# Fitting a nanobody to a Methylobacterium immunity protein

The target is immunity protein 10 of a Methylobacterium polymorphic toxin system: MDRDTPLDDVTTFTVGRVRHDEENGICLISGADDEEEPAGYFIIQIEKGDPDGPLIEVFGEDLTQSDGVVSLEIGVRHLLFTFEPTSTIGSEMPAVRIESETEIAPIVRTRLTLAFGKRVARA

The starting nanobody is: EVQLVESGGGLVKPGGSLRLSCAASGFTVSSTRMFWFRQAPGKEREFVSAILKDGSTDYADSVKGRFTISRDNAKNSLYLQMNSLRAEDTAVYYCVTLLFEGGRAKLYWGQGTLVTVSS

The site combines hydrophobic strand residues (Ile26, Leu28, Tyr41, Ile43) with many acidic ones, including Asp21, Glu47, Asp50, Asp52, Glu57 and Glu61. All structures and effects here come from comparing computed models, not from measurement.

Each candidate mutates the incumbent, the best design so far, and its mutations carry forward only if it takes over. Spelled-out residues belong to the binder, and three-letter names to the target.

## 1. Positions 33, 52 and 58

In CDR1, arginine 33 contacts Gln45, Leu55 and Glu57. In CDR2, leucine 52 touches Leu55 and Gln65, while aspartate 58 hydrogen-bonds to Ser66 beside Asp50 and Asp52. What does mutating arginine 33 to lysine, leucine 52 to lysine and aspartate 58 to tyrosine do to the complex?

It greatly strengthens predicted binding, making this candidate the incumbent. In a shifted pose, lysine 33 forms salt bridges with Glu47 and Asp50, and lysine 52 with Asp50 and Asp52. Tyrosine 58 hydrogen-bonds to Glu47 and lies against Gly49, Asp50 and Pro51. Together they probably turn repulsion at this acidic loop into attraction.

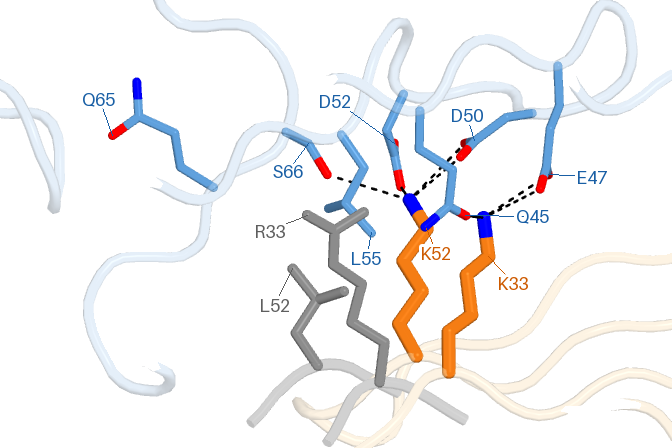
Arginine 33 to lysine and leucine 52 to lysine (old gray, new orange) appear with the target's Glu47, Asp50 and Asp52 (blue). Dashes in these pictures mark polar contacts in a single prediction; a bond that most other predictions lack is treated as absent in the text.

## 2. Positions 35, 100, 105 and 107

These positions cover the hydrophobic patch, including Ile26, Leu28 and Ile43. Is mutating phenylalanine 35 to methionine, phenylalanine 100 to valine, alanine 105 to tryptophan and leucine 107 to phenylalanine likely to harm binding?

Yes, severe harm is predicted, and no reliable pose emerges. All four remain hydrophobic, suggesting that shape matters too.

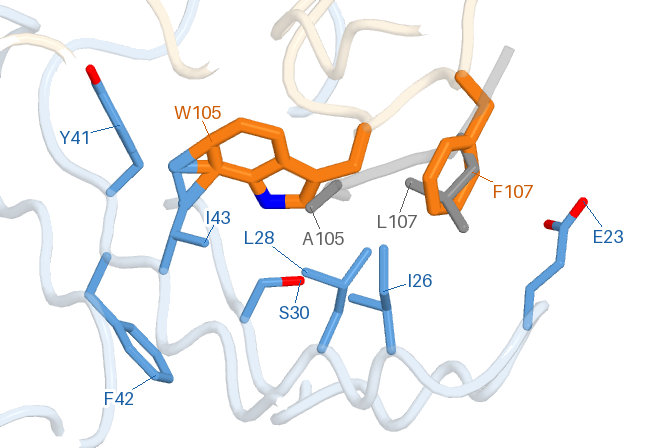
Alanine 105 to tryptophan and leucine 107 to phenylalanine appear with Leu28 and Ile43.

## 3. Positions 29, 53 and 58

Valine 29 has no steady partner, lysine 53 bonds with Glu57, Thr64 and the Glu61 backbone, and tyrosine 58 lines the acidic loop. Which way does binding move on mutating valine 29 to isoleucine, lysine 53 to arginine and tyrosine 58 to aspartate?

Sharply downward, the prediction says. The pose is uncertain, but aspartate plausibly restores repulsion near Asp50.

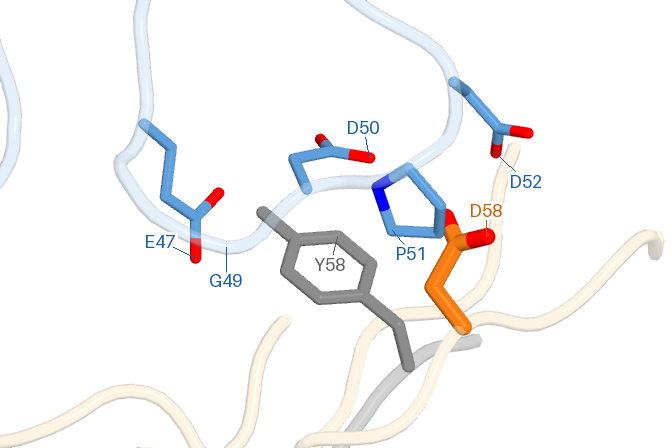
Tyrosine 58 to aspartate appears with Glu47, Asp50 and Asp52.

## 4. Positions 52, 100, 103 and 107

Lysine 52 pairs with the loop aspartates. In CDR3, positions 100 and 107 cover the patch, and glycine 103 bonds backbone to backbone with Glu35. What does mutating lysine 52 to tyrosine, phenylalanine 100 to tyrosine, glycine 103 to glutamine and leucine 107 to valine do?

It greatly weakens the modelled complex, leaving its arrangement unresolved. Lost salt bridges may contribute.

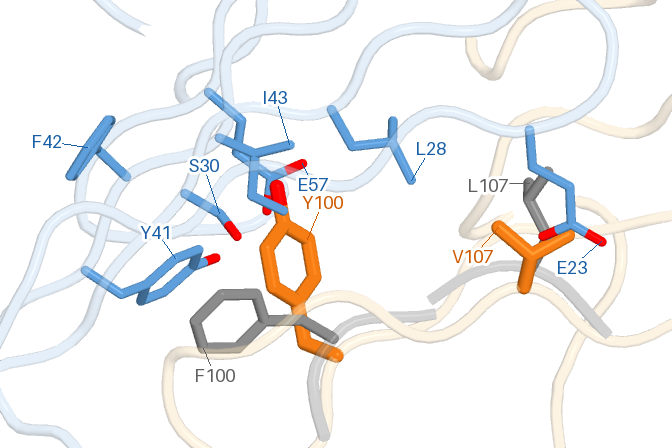
Phenylalanine 100 to tyrosine and leucine 107 to valine are overlaid on the earlier pose with Leu28 and Tyr41.

## 5. Positions 53, 98 and 104

Lysine 53 pairs with Glu57, leucine 98 touches Leu28 and Gln45, and arginine 104 pairs with Asp21 beside Arg19. Is mutating lysine 53 to isoleucine, leucine 98 to asparagine and arginine 104 to glutamine likely to hurt?

Yes, predicted binding suffers badly. Isoleucine only grazes Thr64, asparagine hydrogen-bonds to Gln45, and glutamine rests on Arg19. Losing the salt bridges apparently outweighs the new bond and any relief from Arg19's like charge.

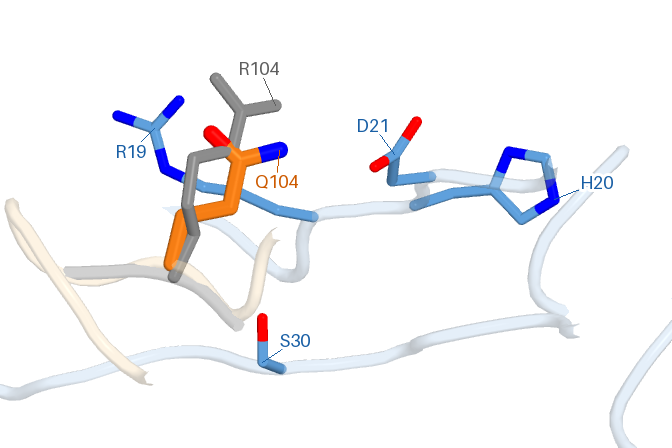
Arginine 104 to glutamine appears with Arg19 and Asp21.

## 6. Positions 52, 103, 105 and 106

Positions 52 and 103 engage the acidic loop and Glu35, alanine 105 nestles against Leu28 and Ile43, and lysine 106 grazes Leu28. Where does binding go on mutating lysine 52 to tyrosine, glycine 103 to asparagine, alanine 105 to lysine and lysine 106 to tyrosine?

Steeply downward in the model, with no dependable pose. A long, charged side chain may fit poorly in alanine's hydrophobic spot.

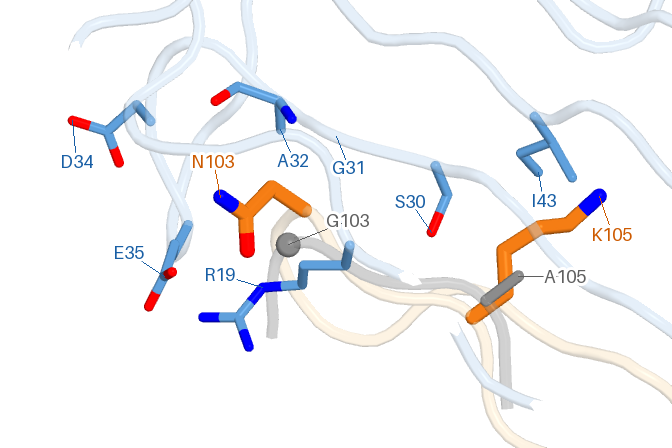
Alanine 105 to lysine and glycine 103 to asparagine are overlaid on the earlier pose with Glu35 and Ile43.

## 7. Positions 31, 53, 100 and 107

Serine 31 brushes Glu61, lysine 53 pairs with Glu57, and the others cover the patch. What does mutating serine 31 to leucine, lysine 53 to tyrosine, and both phenylalanine 100 and leucine 107 to valine do?

It weakens predicted binding greatly. Placement is uncertain, but a salt bridge is forfeited and the valines may be too short.

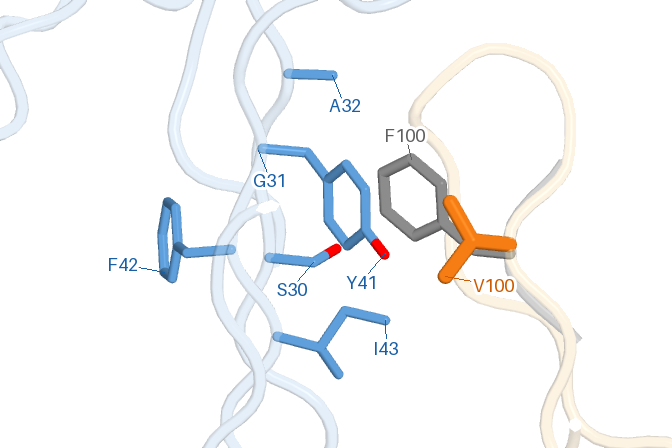
Phenylalanine 100 to valine appears with Ala32, Tyr41 and Ile43.

## 8. Positions 32, 33, 52 and 58

Threonine 32 lacks a steady contact, while the others hold the acidic loop. Is mutating threonine 32 to glycine, lysine 33 to arginine, lysine 52 to leucine and tyrosine 58 to aspartate likely to be harmful?

Yes, the computed loss is large. Arginine returns to Leu55 and Glu57, leucine meets Thr64, and aspartate again sits near Asp50 and Asp52. This near reversal of candidate 1 supports the charge explanation.

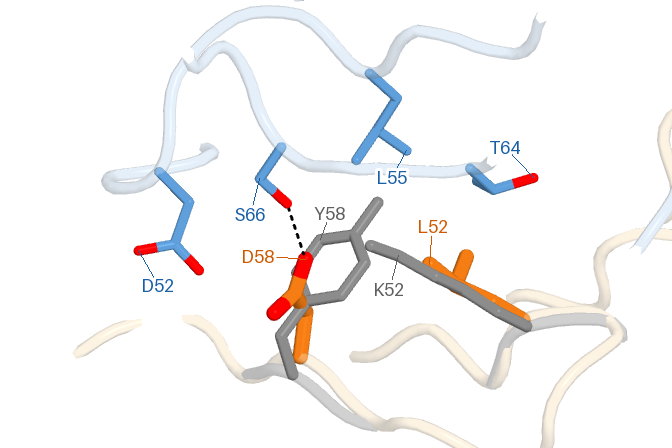
Tyrosine 58 to aspartate and lysine 52 to leucine appear with Asp52 and Thr64, the old binder overlaid on the new pose.

## 9. Positions 52, 58 and 104

These residues engage the acidic loop and Asp21. Which way does binding shift on mutating lysine 52 to phenylalanine, tyrosine 58 to leucine and arginine 104 to asparagine?

Far downward, by prediction, and no pose is trustworthy. Neutral replacements cannot form salt bridges, a likely cost.

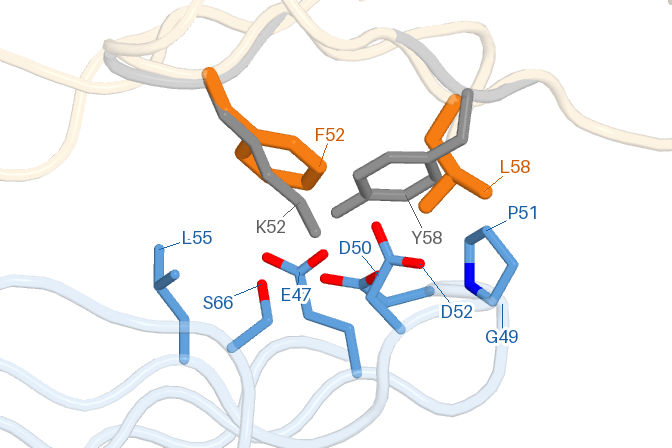
Tyrosine 58 to leucine and lysine 52 to phenylalanine are overlaid on the earlier pose with Asp50 and Asp52.

## 10. Positions 53, 103 and 104

These residues bond with Glu57, Glu35 and Asp21, respectively. What does mutating lysine 53 to proline, glycine 103 to alanine and arginine 104 to phenylalanine do?

It leaves the modelled complex much weaker and poorly defined. Besides the lost charges, proline and alanine may restrict the binder's loops.

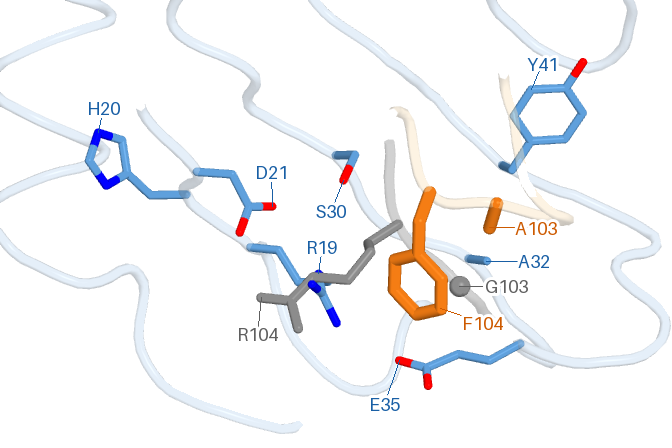
Arginine 104 to phenylalanine and glycine 103 to alanine appear with Asp21 and Glu35.

## 11. Positions 33, 102 and 107

Lysine 33 bridges Glu47 and Asp50, glycine 102 skims Glu35, and leucine 107 touches Glu23, Ile26 and Leu28. Is mutating lysine 33 to asparagine, glycine 102 to threonine and leucine 107 to phenylalanine likely to hurt?

Yes, expected binding is far poorer, without a clear pose. Asparagine probably lacks the reach and charge for lysine's partners.

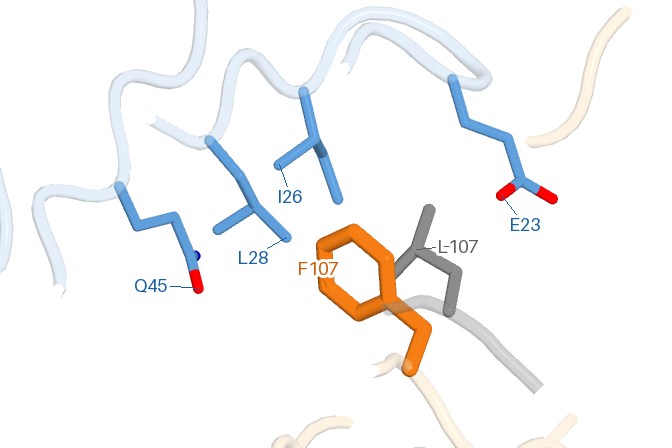
Leucine 107 to phenylalanine appears with Glu23, Ile26 and Leu28.

## 12. Positions 33, 52 and 104

All three form salt bridges with target acids. Where does binding head on mutating lysine 33 to phenylalanine, lysine 52 to asparagine and arginine 104 to tryptophan?

Predicted binding falls steeply. The new contacts are uncertain, but aromatic bulk seems a poor substitute for charge.

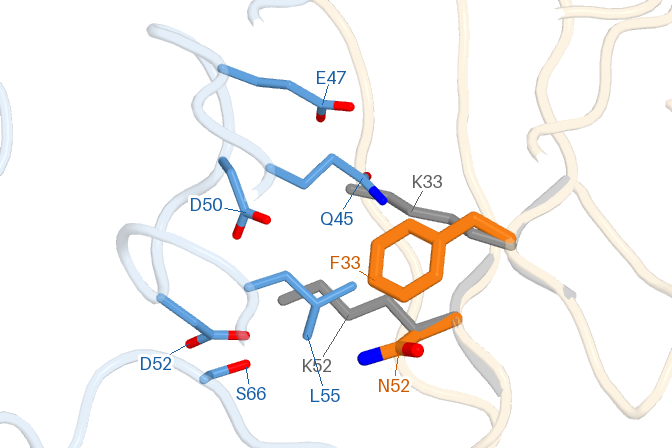
Lysine 33 to phenylalanine and lysine 52 to asparagine are overlaid on the earlier pose with Glu47 and Asp50.

## 13. Positions 32, 33, 54 and 105

Only lysine 33, at the acidic loop, and alanine 105, on the patch, make steady contacts here. What does mutating threonine 32 to serine, lysine 33 to asparagine, aspartate 54 to serine and alanine 105 to glycine do?

It greatly weakens computed binding, and no pose is convincing. Losing lysine's charge and alanine's methyl group could both matter.

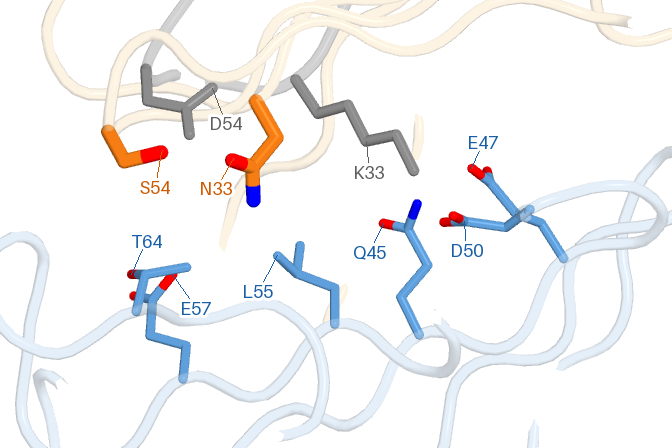
Lysine 33 to asparagine and aspartate 54 to serine appear with Glu47, Asp50 and Glu57.

## 14. Positions 29, 31, 34 and 106

Serine 31 brushes Glu61, lysine 106 grazes Leu28, and the others lack steady partners. Is mutating valine 29 to isoleucine, serine 31 to arginine, methionine 34 to asparagine and lysine 106 to arginine likely to hurt?

No, a benefit is predicted, and this candidate becomes the incumbent. Arginine 31 gains a salt bridge with Glu61, while the others add no contacts. That bridge is a plausible cause, though no candidate isolates it.

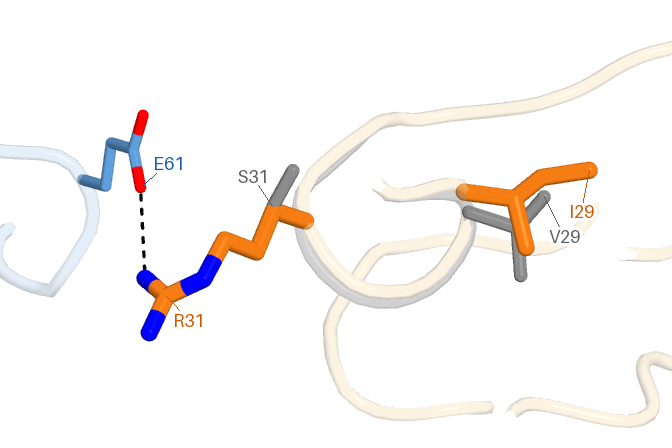
Serine 31 to arginine and valine 29 to isoleucine appear with Glu61.

## 15. Positions 31, 53, 54 and 100

Arginine 31 and lysine 53 pair with Glu61 and Glu57, aspartate 54 has no steady partner, and phenylalanine 100 covers Ala32, Tyr41 and Ile43. Which way does binding move on mutating arginine 31 to serine, lysine 53 to arginine, aspartate 54 to serine and phenylalanine 100 to leucine?

Sharply downward in the prediction, with no settled pose. Giving up the Glu61 bridge and the aromatic ring may contribute.

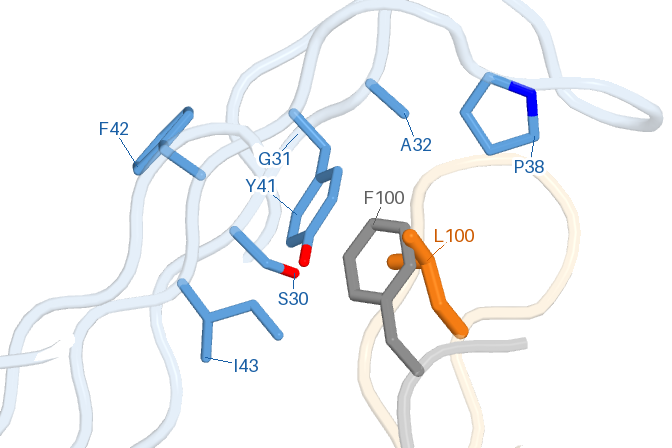
Phenylalanine 100 to leucine appears with Ala32, Tyr41 and Ile43.

## What the target wants

Candidate 14, which also carries candidate 1's mutations, is the best design and is predicted to bind far better than the start: EVQLVESGGGLVKPGGSLRLSCAASGFTISRTKNFWFRQAPGKEREFVSAIKKDGSTYYADSVKGRFTISRDNAKNSLYLQMNSLRAEDTAVYYCVTLLFEGGRARLYWGQGTLVTVSS

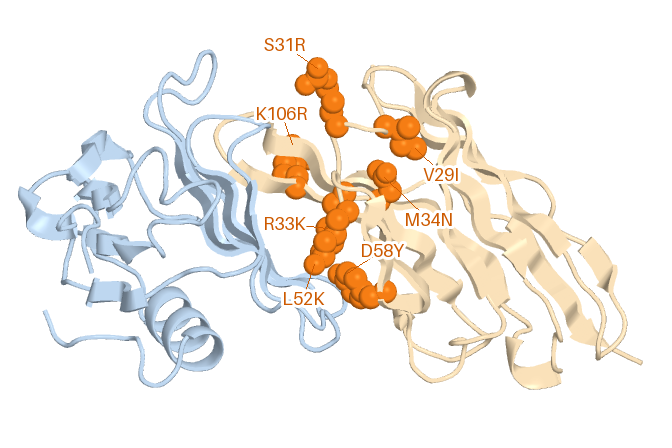
The final complex shows the target in pale blue and the binder in pale orange, with side chains changed from the start as orange spheres.

The predictions favor positive side chains facing the target's acids: lysines 33 and 52 at the Glu47–Asp52 loop, lysine 53 at Glu57, arginine 31 at Glu61 and arginine 104 at Asp21. Tyrosine 58 adds packing and a hydrogen bond along that loop. On the strands, the models favor phenylalanines 35 and 100, leucines 98 and 107 and a small alanine 105, with glycine 103 bonding to Glu35 nearby.

They disfavor an acid at position 58, neutralizing those positive residues, and resizing the side chains on the hydrophobic patch. Because mutations always come in groups here, each preference for a single position remains an inference.